# Fitting a helical minibinder to an archaeal PaREP1/PaREP8 protein

The surface covered by the binder was a largely helical face, where a strip of leucines and small residues ran between charged and polar side chains. It belonged to a protein of the archaeal PaREP1/PaREP8 family, from environmental samples.

The target sequence, possibly a single domain: MEPADVNDALGRVREALARVLDLYAKGAISIRDGSMERALLELARSLRPMEALVGPQEVVRRPYVGLSTEVELLSGLATALRLRMIQVGKVNVSGVEDFFKRLRDVVERLNSALSGGP

The starting binder, 72 residues in three helices: MLRIFNELLEKKSKKIDEAEKNGELTSEIIEEVFKELREMVEELLEKTDDPEEKKYLQFFKDRLEEIWEEGS

The two are predicted to dock like this:
Amino acid sequence: MEPADVNDALGRVREALARVLDLYAKGAISIRDGSMERALLELARSLRPMEALVGPQEVVRRPYVGLSTEVELLSGLATALRLRMIQVGKVNVSGVEDFFKRLRDVVERLNSALSGGP
Amino acid sequence: MLRIFNELLEKKSKKIDEAEKNGELTSEIIEEVFKELREMVEELLEKTDDPEEKKYLQFFKDRLEEIWEEGS
């Protein structure tokens, strides 16, 4: 991946992360209305090019390895939570709390990677 | 594998949005989507050789079951 391609990839990651952070502040509403699952899918897609870096760019890649998979699985959990909330008609409190604990961990690691790189 | 999984999740999300918009989101549809997610994760667990991916997929499978059980 060329250096200009890395900058474009980082830009897309930052944009997708910003949307996730806006939705993070909205809590369970963002799960119920489907916006969190869509934002997480876009974040996962934006992370793939960073994970594919090789050679001299591997140092840039290393903090991102595995994050795309975690984000994608979190999107799937958001889908499951949304559907169960709709079906039962109430908030799945323990599931939502566990989801946001895990999301916070991923966001913190991603922010660290974006701020200084390794 | 991740590309395929991502595409399937997006397709399911659109199906849900359309059904909800049309007033057609039934318990049967929701149960079908849960079954599909469960089957997809099980298939990926069988196919992946990466221990880290297995951990994440197993975590997802366990959480999916807990989410289902809590509302039952």

Every structure and outcome here reflects how a computer model saw the interface, and none was measured in a laboratory. Each candidate was made from the best design so far, called the reference, and compared with it.

## The leucine strip and its borders

The first candidate changed the binder's tyrosine 56 to alanine. The tyrosine had rested against the target's Thr69, Glu70 and Leu73, with a hydrogen bond to Glu70. Predicted binding was essentially unchanged. Ala56 only grazed those residues, suggesting that the ring was dispensable.

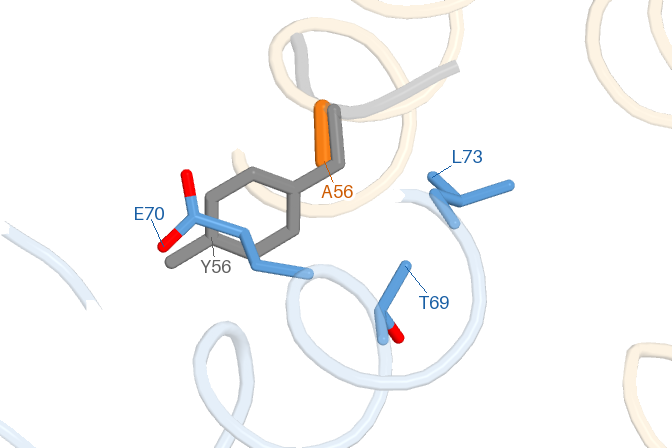
Tyrosine 56 to alanine near target Thr69, Glu70 and Leu73, with the old binder overlaid on the new pose, the old side chain gray, the new one orange and target residues blue. Here and below, any dashes link polar atoms that lie close in one sampled model; the text follows the consensus of the predictions, so the two can differ.

Leucine 9 to phenylalanine altered a helix 1 residue that touched target Leu41 and Gly76. The replacement was predicted to be neutral. Phe9 kept only the contact with Gly76, whose lack of a side chain may have left room for the ring.

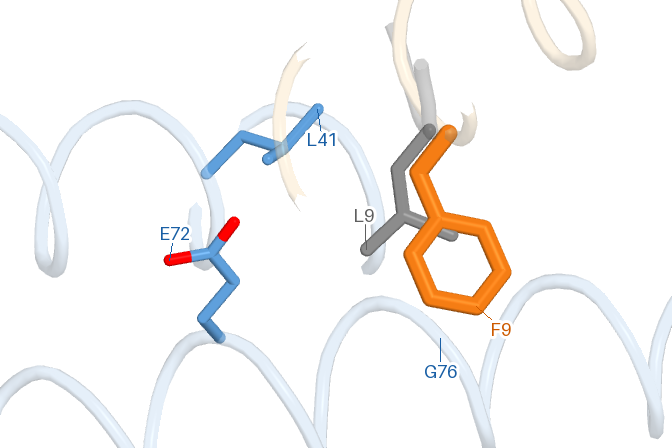
Leucine 9 to phenylalanine, with target Leu41, Glu72 and Gly76.

Isoleucine 67 to glutamate replaced a side chain nestled against target Ala80, Leu81 and Arg84. This candidate scored below the reference, and the model could not place it reliably. A charge was probably costly in that largely nonpolar patch.

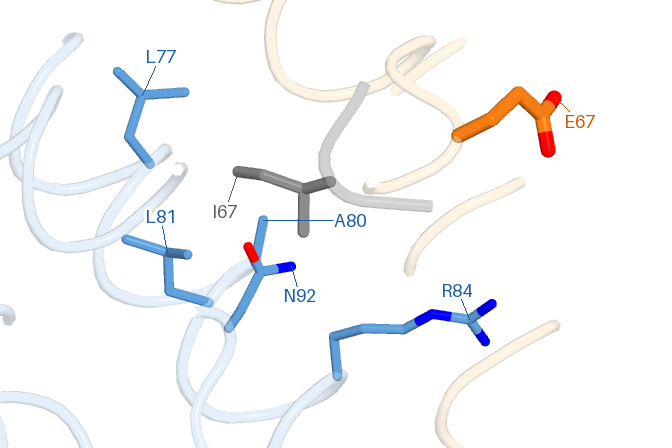
Isoleucine 67 to glutamate, overlaid on the earlier pose, with target Ala80, Leu81 and Arg84.

In helix 2, glutamate 31 to valine changed a residue that only brushed target Gln87. Predicted binding was reduced, and the binder's placement became uncertain. So faint a contact did not explain the loss.

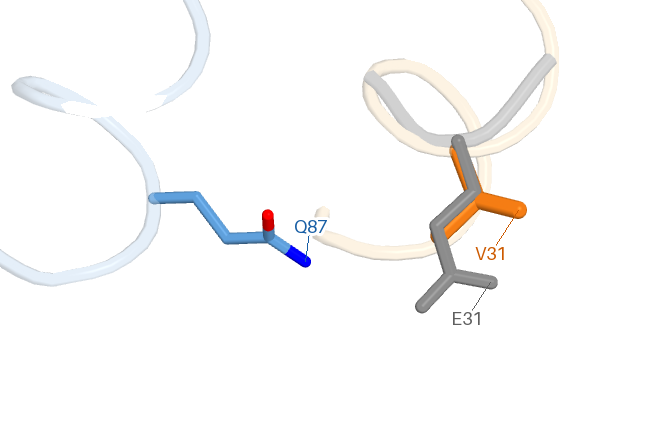
Glutamate 31 to valine, beside target Gln87.

Glutamate 66 to lysine reversed a charge that had no lasting contact with the target. It was predicted to be beneficial and entered the reference. Lys66 also stayed clear of the target, while the binder's Asn6 gained hydrogen bonds to target Glu72 and the Leu41 backbone, and bonds to target Gln87 and Asn92 disappeared. The effect was presumably indirect, perhaps electrostatic.

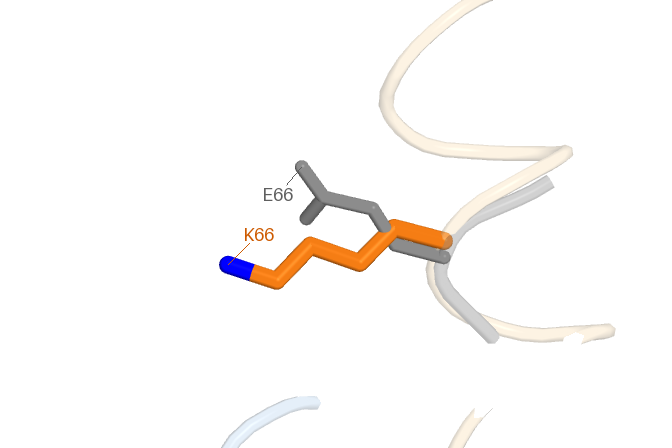
Glutamate 66 to lysine, with no target residue near enough to draw.

The next candidate combined valine 33 to leucine with isoleucine 67 to threonine. Val33 had touched target Leu83, and Ile67 the patch around target Leu81. The pair scored level with the reference. Leu33 still met Leu83, now also reached by the binder's Trp68, while Thr67 retained only Leu81. Uncharged threonine may have been easier to accommodate than glutamate, although the two replacements could have offset each other.

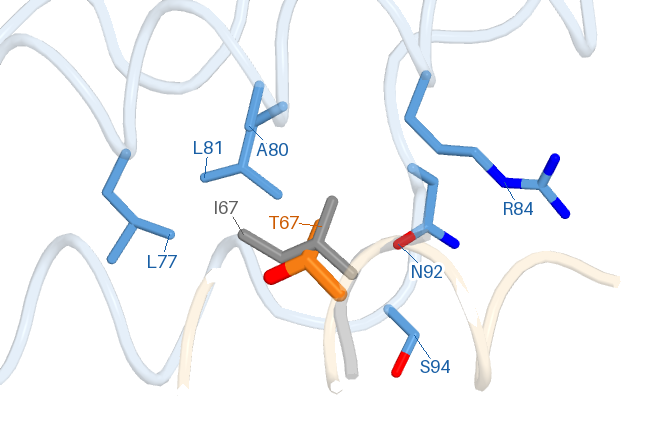
Isoleucine 67 to threonine, with target Ala80, Leu81 and Arg84.

## Charged edges and the packing between them

Glutamate 10 to valine removed a charge that, in this reference, lay just within reach of target Leu41. The model found binding about as likely as before. Val10 merely skimmed target Leu41 and Arg45, as might be expected of a peripheral position.

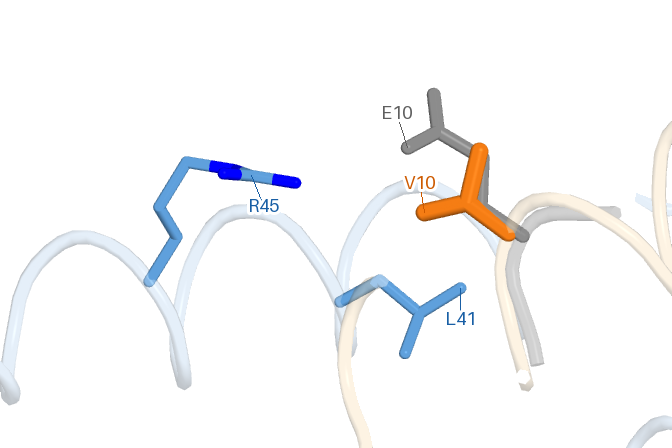
Glutamate 10 to valine, near target Leu41 and Arg45.

Phenylalanine 59 to tyrosine added a hydroxyl to a ring lying against target Arg102. It was expected neither to help nor to hurt. Tyr59 kept that contact and hydrogen-bonded to target Asp98, but the binder's Asn6 lost its bond to target Glu72. Exposed hydrogen bonds often add little, because they replace bonds to water.

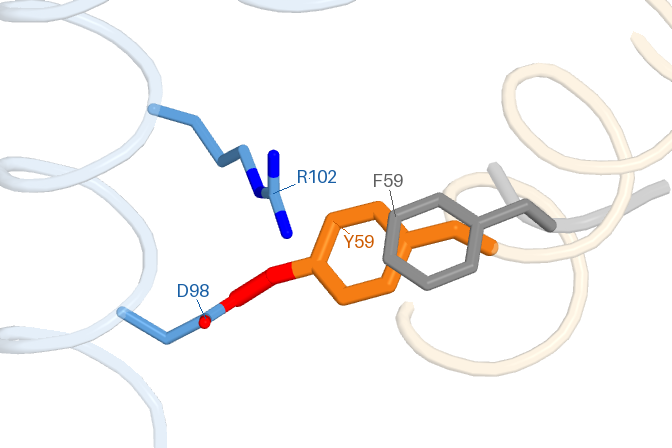
Phenylalanine 59 to tyrosine, with target Asp98 and Arg102.

Isoleucine 30 to valine shortened a side chain that leaned on target Leu83 and Gln87. The replacement was predicted to be deleterious. Val30 reached only Leu83, so isoleucine's extra carbon probably filled useful space.

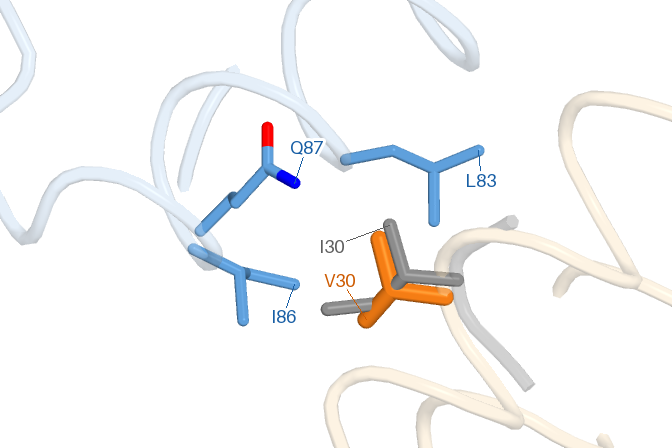
Isoleucine 30 to valine, with target Leu83, Ile86 and Gln87.

Leucine 64 to isoleucine reshaped a residue in marginal contact with target Leu77 and Ala80. Predicted binding held steady. Ile64 settled against Ala80, and its similar nonpolar bulk apparently served equally well.

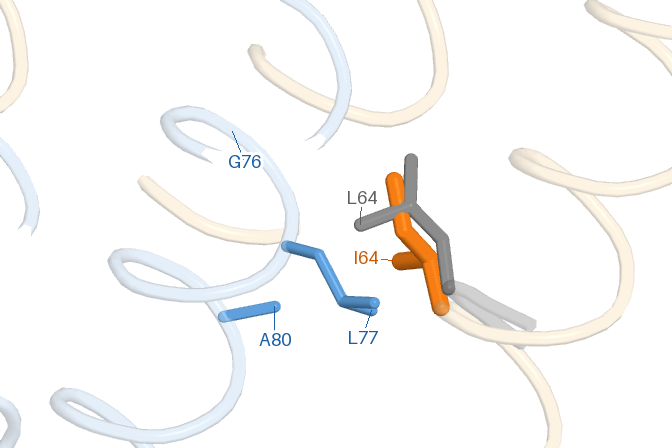
Leucine 64 to isoleucine, with target Gly76, Leu77 and Ala80.

Glutamate 20 to arginine came together with glutamate 70 to arginine. The binder's Glu20 had formed salt bridges with target Arg32 and Arg82, and its Glu70 a backbone hydrogen bond to target Arg84. By the model, this candidate was less likely to bind. Arg20 found a salt bridge with target Glu37 but sat near Arg82, while Arg70 lay near Arg84. Repulsion at either site could have been responsible.

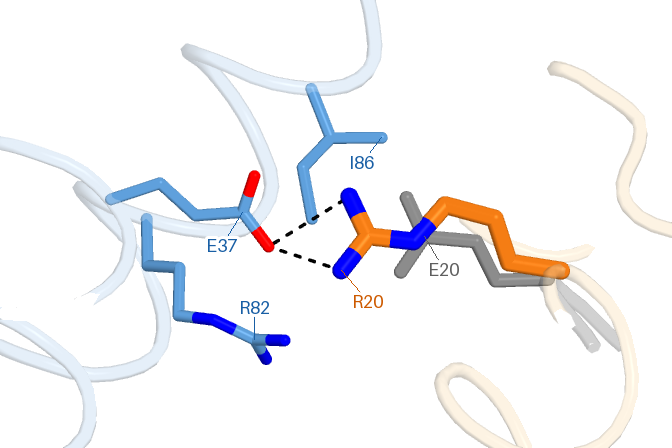
Glutamate 20 to arginine, with the old binder overlaid on the new pose, near target Glu37, Arg82 and Ile86.

Leucine 64 to glycine removed the side chain that lightly touched target Leu77 and Ala80. The candidate scored far below the reference. Gly64 hardly reached Leu77, and contacts along binder helix 1 were lost. Since isoleucine had been tolerated, bulk here probably supported the binder's own fold, and glycine also tends to destabilize helices.

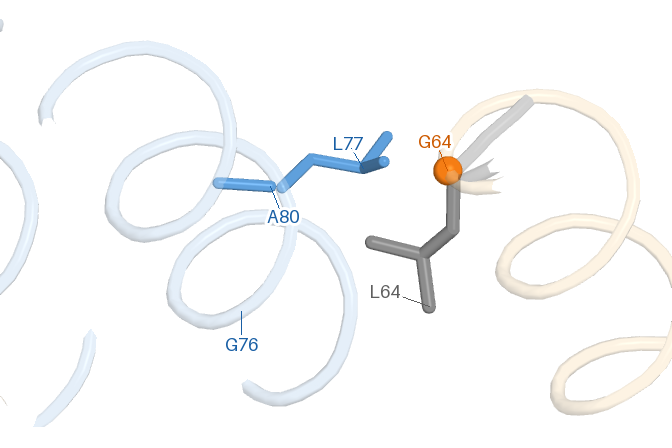
Leucine 64 to glycine, with target Gly76, Leu77 and Ala80.

Glutamate 20 to lysine reversed the charge paired with target Arg32 and Arg82, this time alone. Predicted binding was sharply reduced, and no dependable arrangement of the complex emerged. Together with the arginine candidate, this suggested that the basic patch favored an acidic partner.

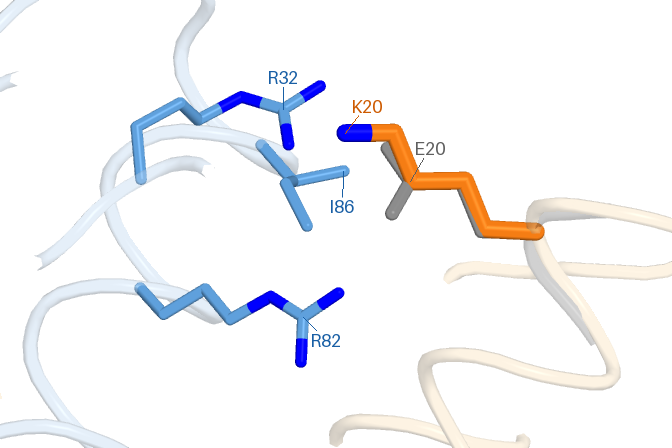
Glutamate 20 to lysine, overlaid on the earlier pose, with target Arg32, Arg82 and Ile86.

## Around the target's Leu73 and Leu83

Asparagine 6 to leucine was paired with leucine 8 to phenylalanine. Asn6 had touched target Arg45 and hydrogen-bonded to target Glu72 and the Leu41 backbone, whereas Leu8 had no regular partner on the target. The candidate scored far above the reference and took its place. Leu6 lay against target Glu72 and Leu73, while Phe8 stayed off the interface. Nonpolar packing may have outweighed the lost hydrogen bonds, or Phe8 may have steadied the binder, but neither replacement was tested alone.

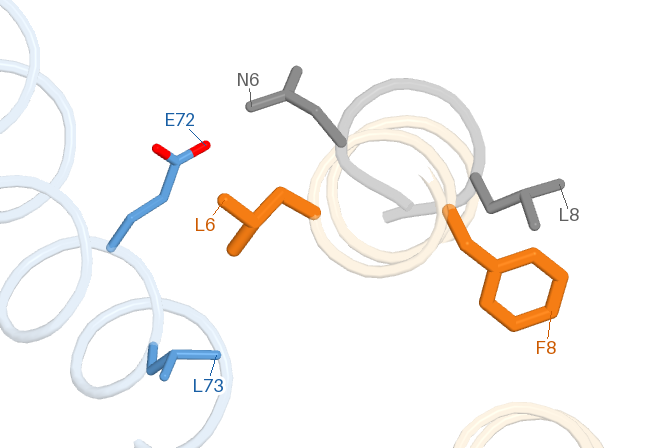
Asparagine 6 to leucine and leucine 8 to phenylalanine, with the old binder overlaid on the new pose, near target Glu72 and Leu73.

Isoleucine 30 to valine was then tried in this new reference, where Ile30 still touched target Leu83 and Gln87. Once again it was expected to hurt. Val30 kept both partners this time, so any cost probably lay in a looser fit.

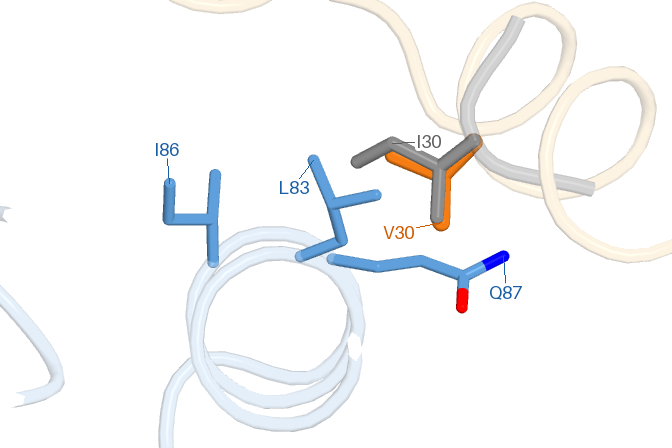
Isoleucine 30 to valine, beside target Leu83, Ile86 and Gln87.

Tyrosine 56 to lysine exchanged the ring resting on target Thr69, Glu70 and Leu73 for a flexible, charged chain. Predicted binding was improved, and the replacement was carried forward. Lys56 still lay along Glu70 and Leu73, and it hydrogen-bonded to Thr69 and the backbone of target Gly66. Those bonds, which alanine's side chain could not offer, and a positive charge near Glu70 plausibly accounted for the gain.

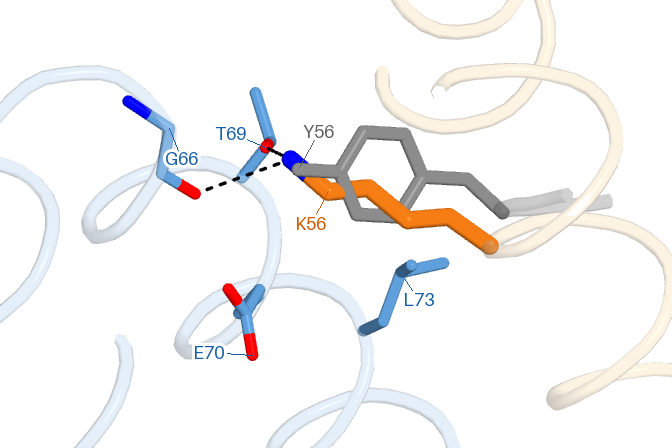
Tyrosine 56 to lysine, with target Gly66, Thr69, Glu70 and Leu73.

Valine 33 to isoleucine enlarged a side chain touching target Leu83. The candidate scored below the reference. Ile33 met the same residue, so the contacts offered no explanation. Leucine had been tolerated here as part of a pair, hinting that shape mattered more than size.

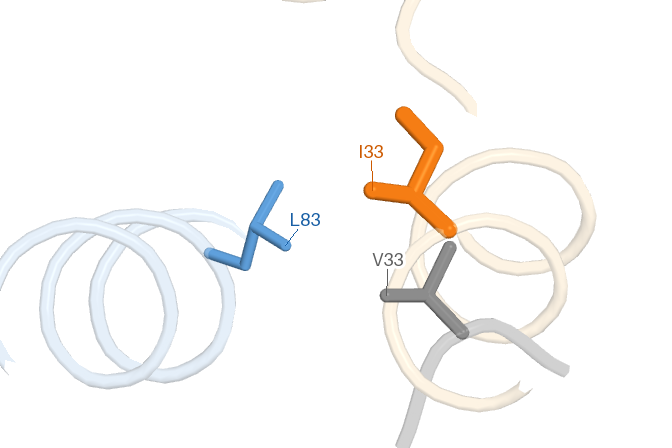
Valine 33 to isoleucine, against target Leu83.

## The interface as a whole

The best design carried asparagine 6 to leucine, leucine 8 to phenylalanine, tyrosine 56 to lysine and glutamate 66 to lysine. It scored far above the starting binder, and its interface was predicted with confidence.

Its sequence: MLRIFLEFLEKKSKKIDEAEKNGELTSEIIEEVFKELREMVEELLEKTDDPEEKKKLQFFKDRLEKIWEEGS

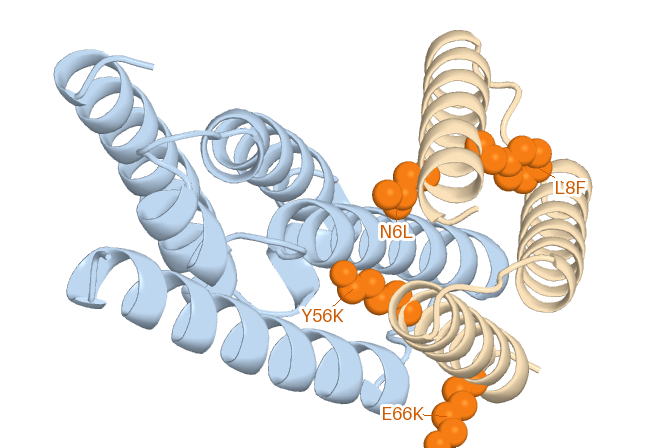
The final complex, with the target pale blue, the binder pale orange and side chains that differ from the start as orange spheres.

The predictions favored a nonpolar binder face along the target's leucine strip. The binder's Leu2, Phe5, Leu6 and Phe60 covered target Leu73, with Leu6 supported only in combination with Phe8. Its Ile67 lay on target Ala80 and Leu81, and its Ile16, Leu25, Ile30 and Val33 surrounded target Leu83. At the edges, the model preferred glutamate at binder position 20, facing target Arg82, and lysine at 56, reaching target Gly66 and Thr69. Away from close contact, it favored nonpolar bulk at binder position 64 and lysine over glutamate at 66. The choices to avoid, by these predictions, were a positive charge at 20, valine at 30 or 31, isoleucine at 33, glycine at 64 and glutamate at 67.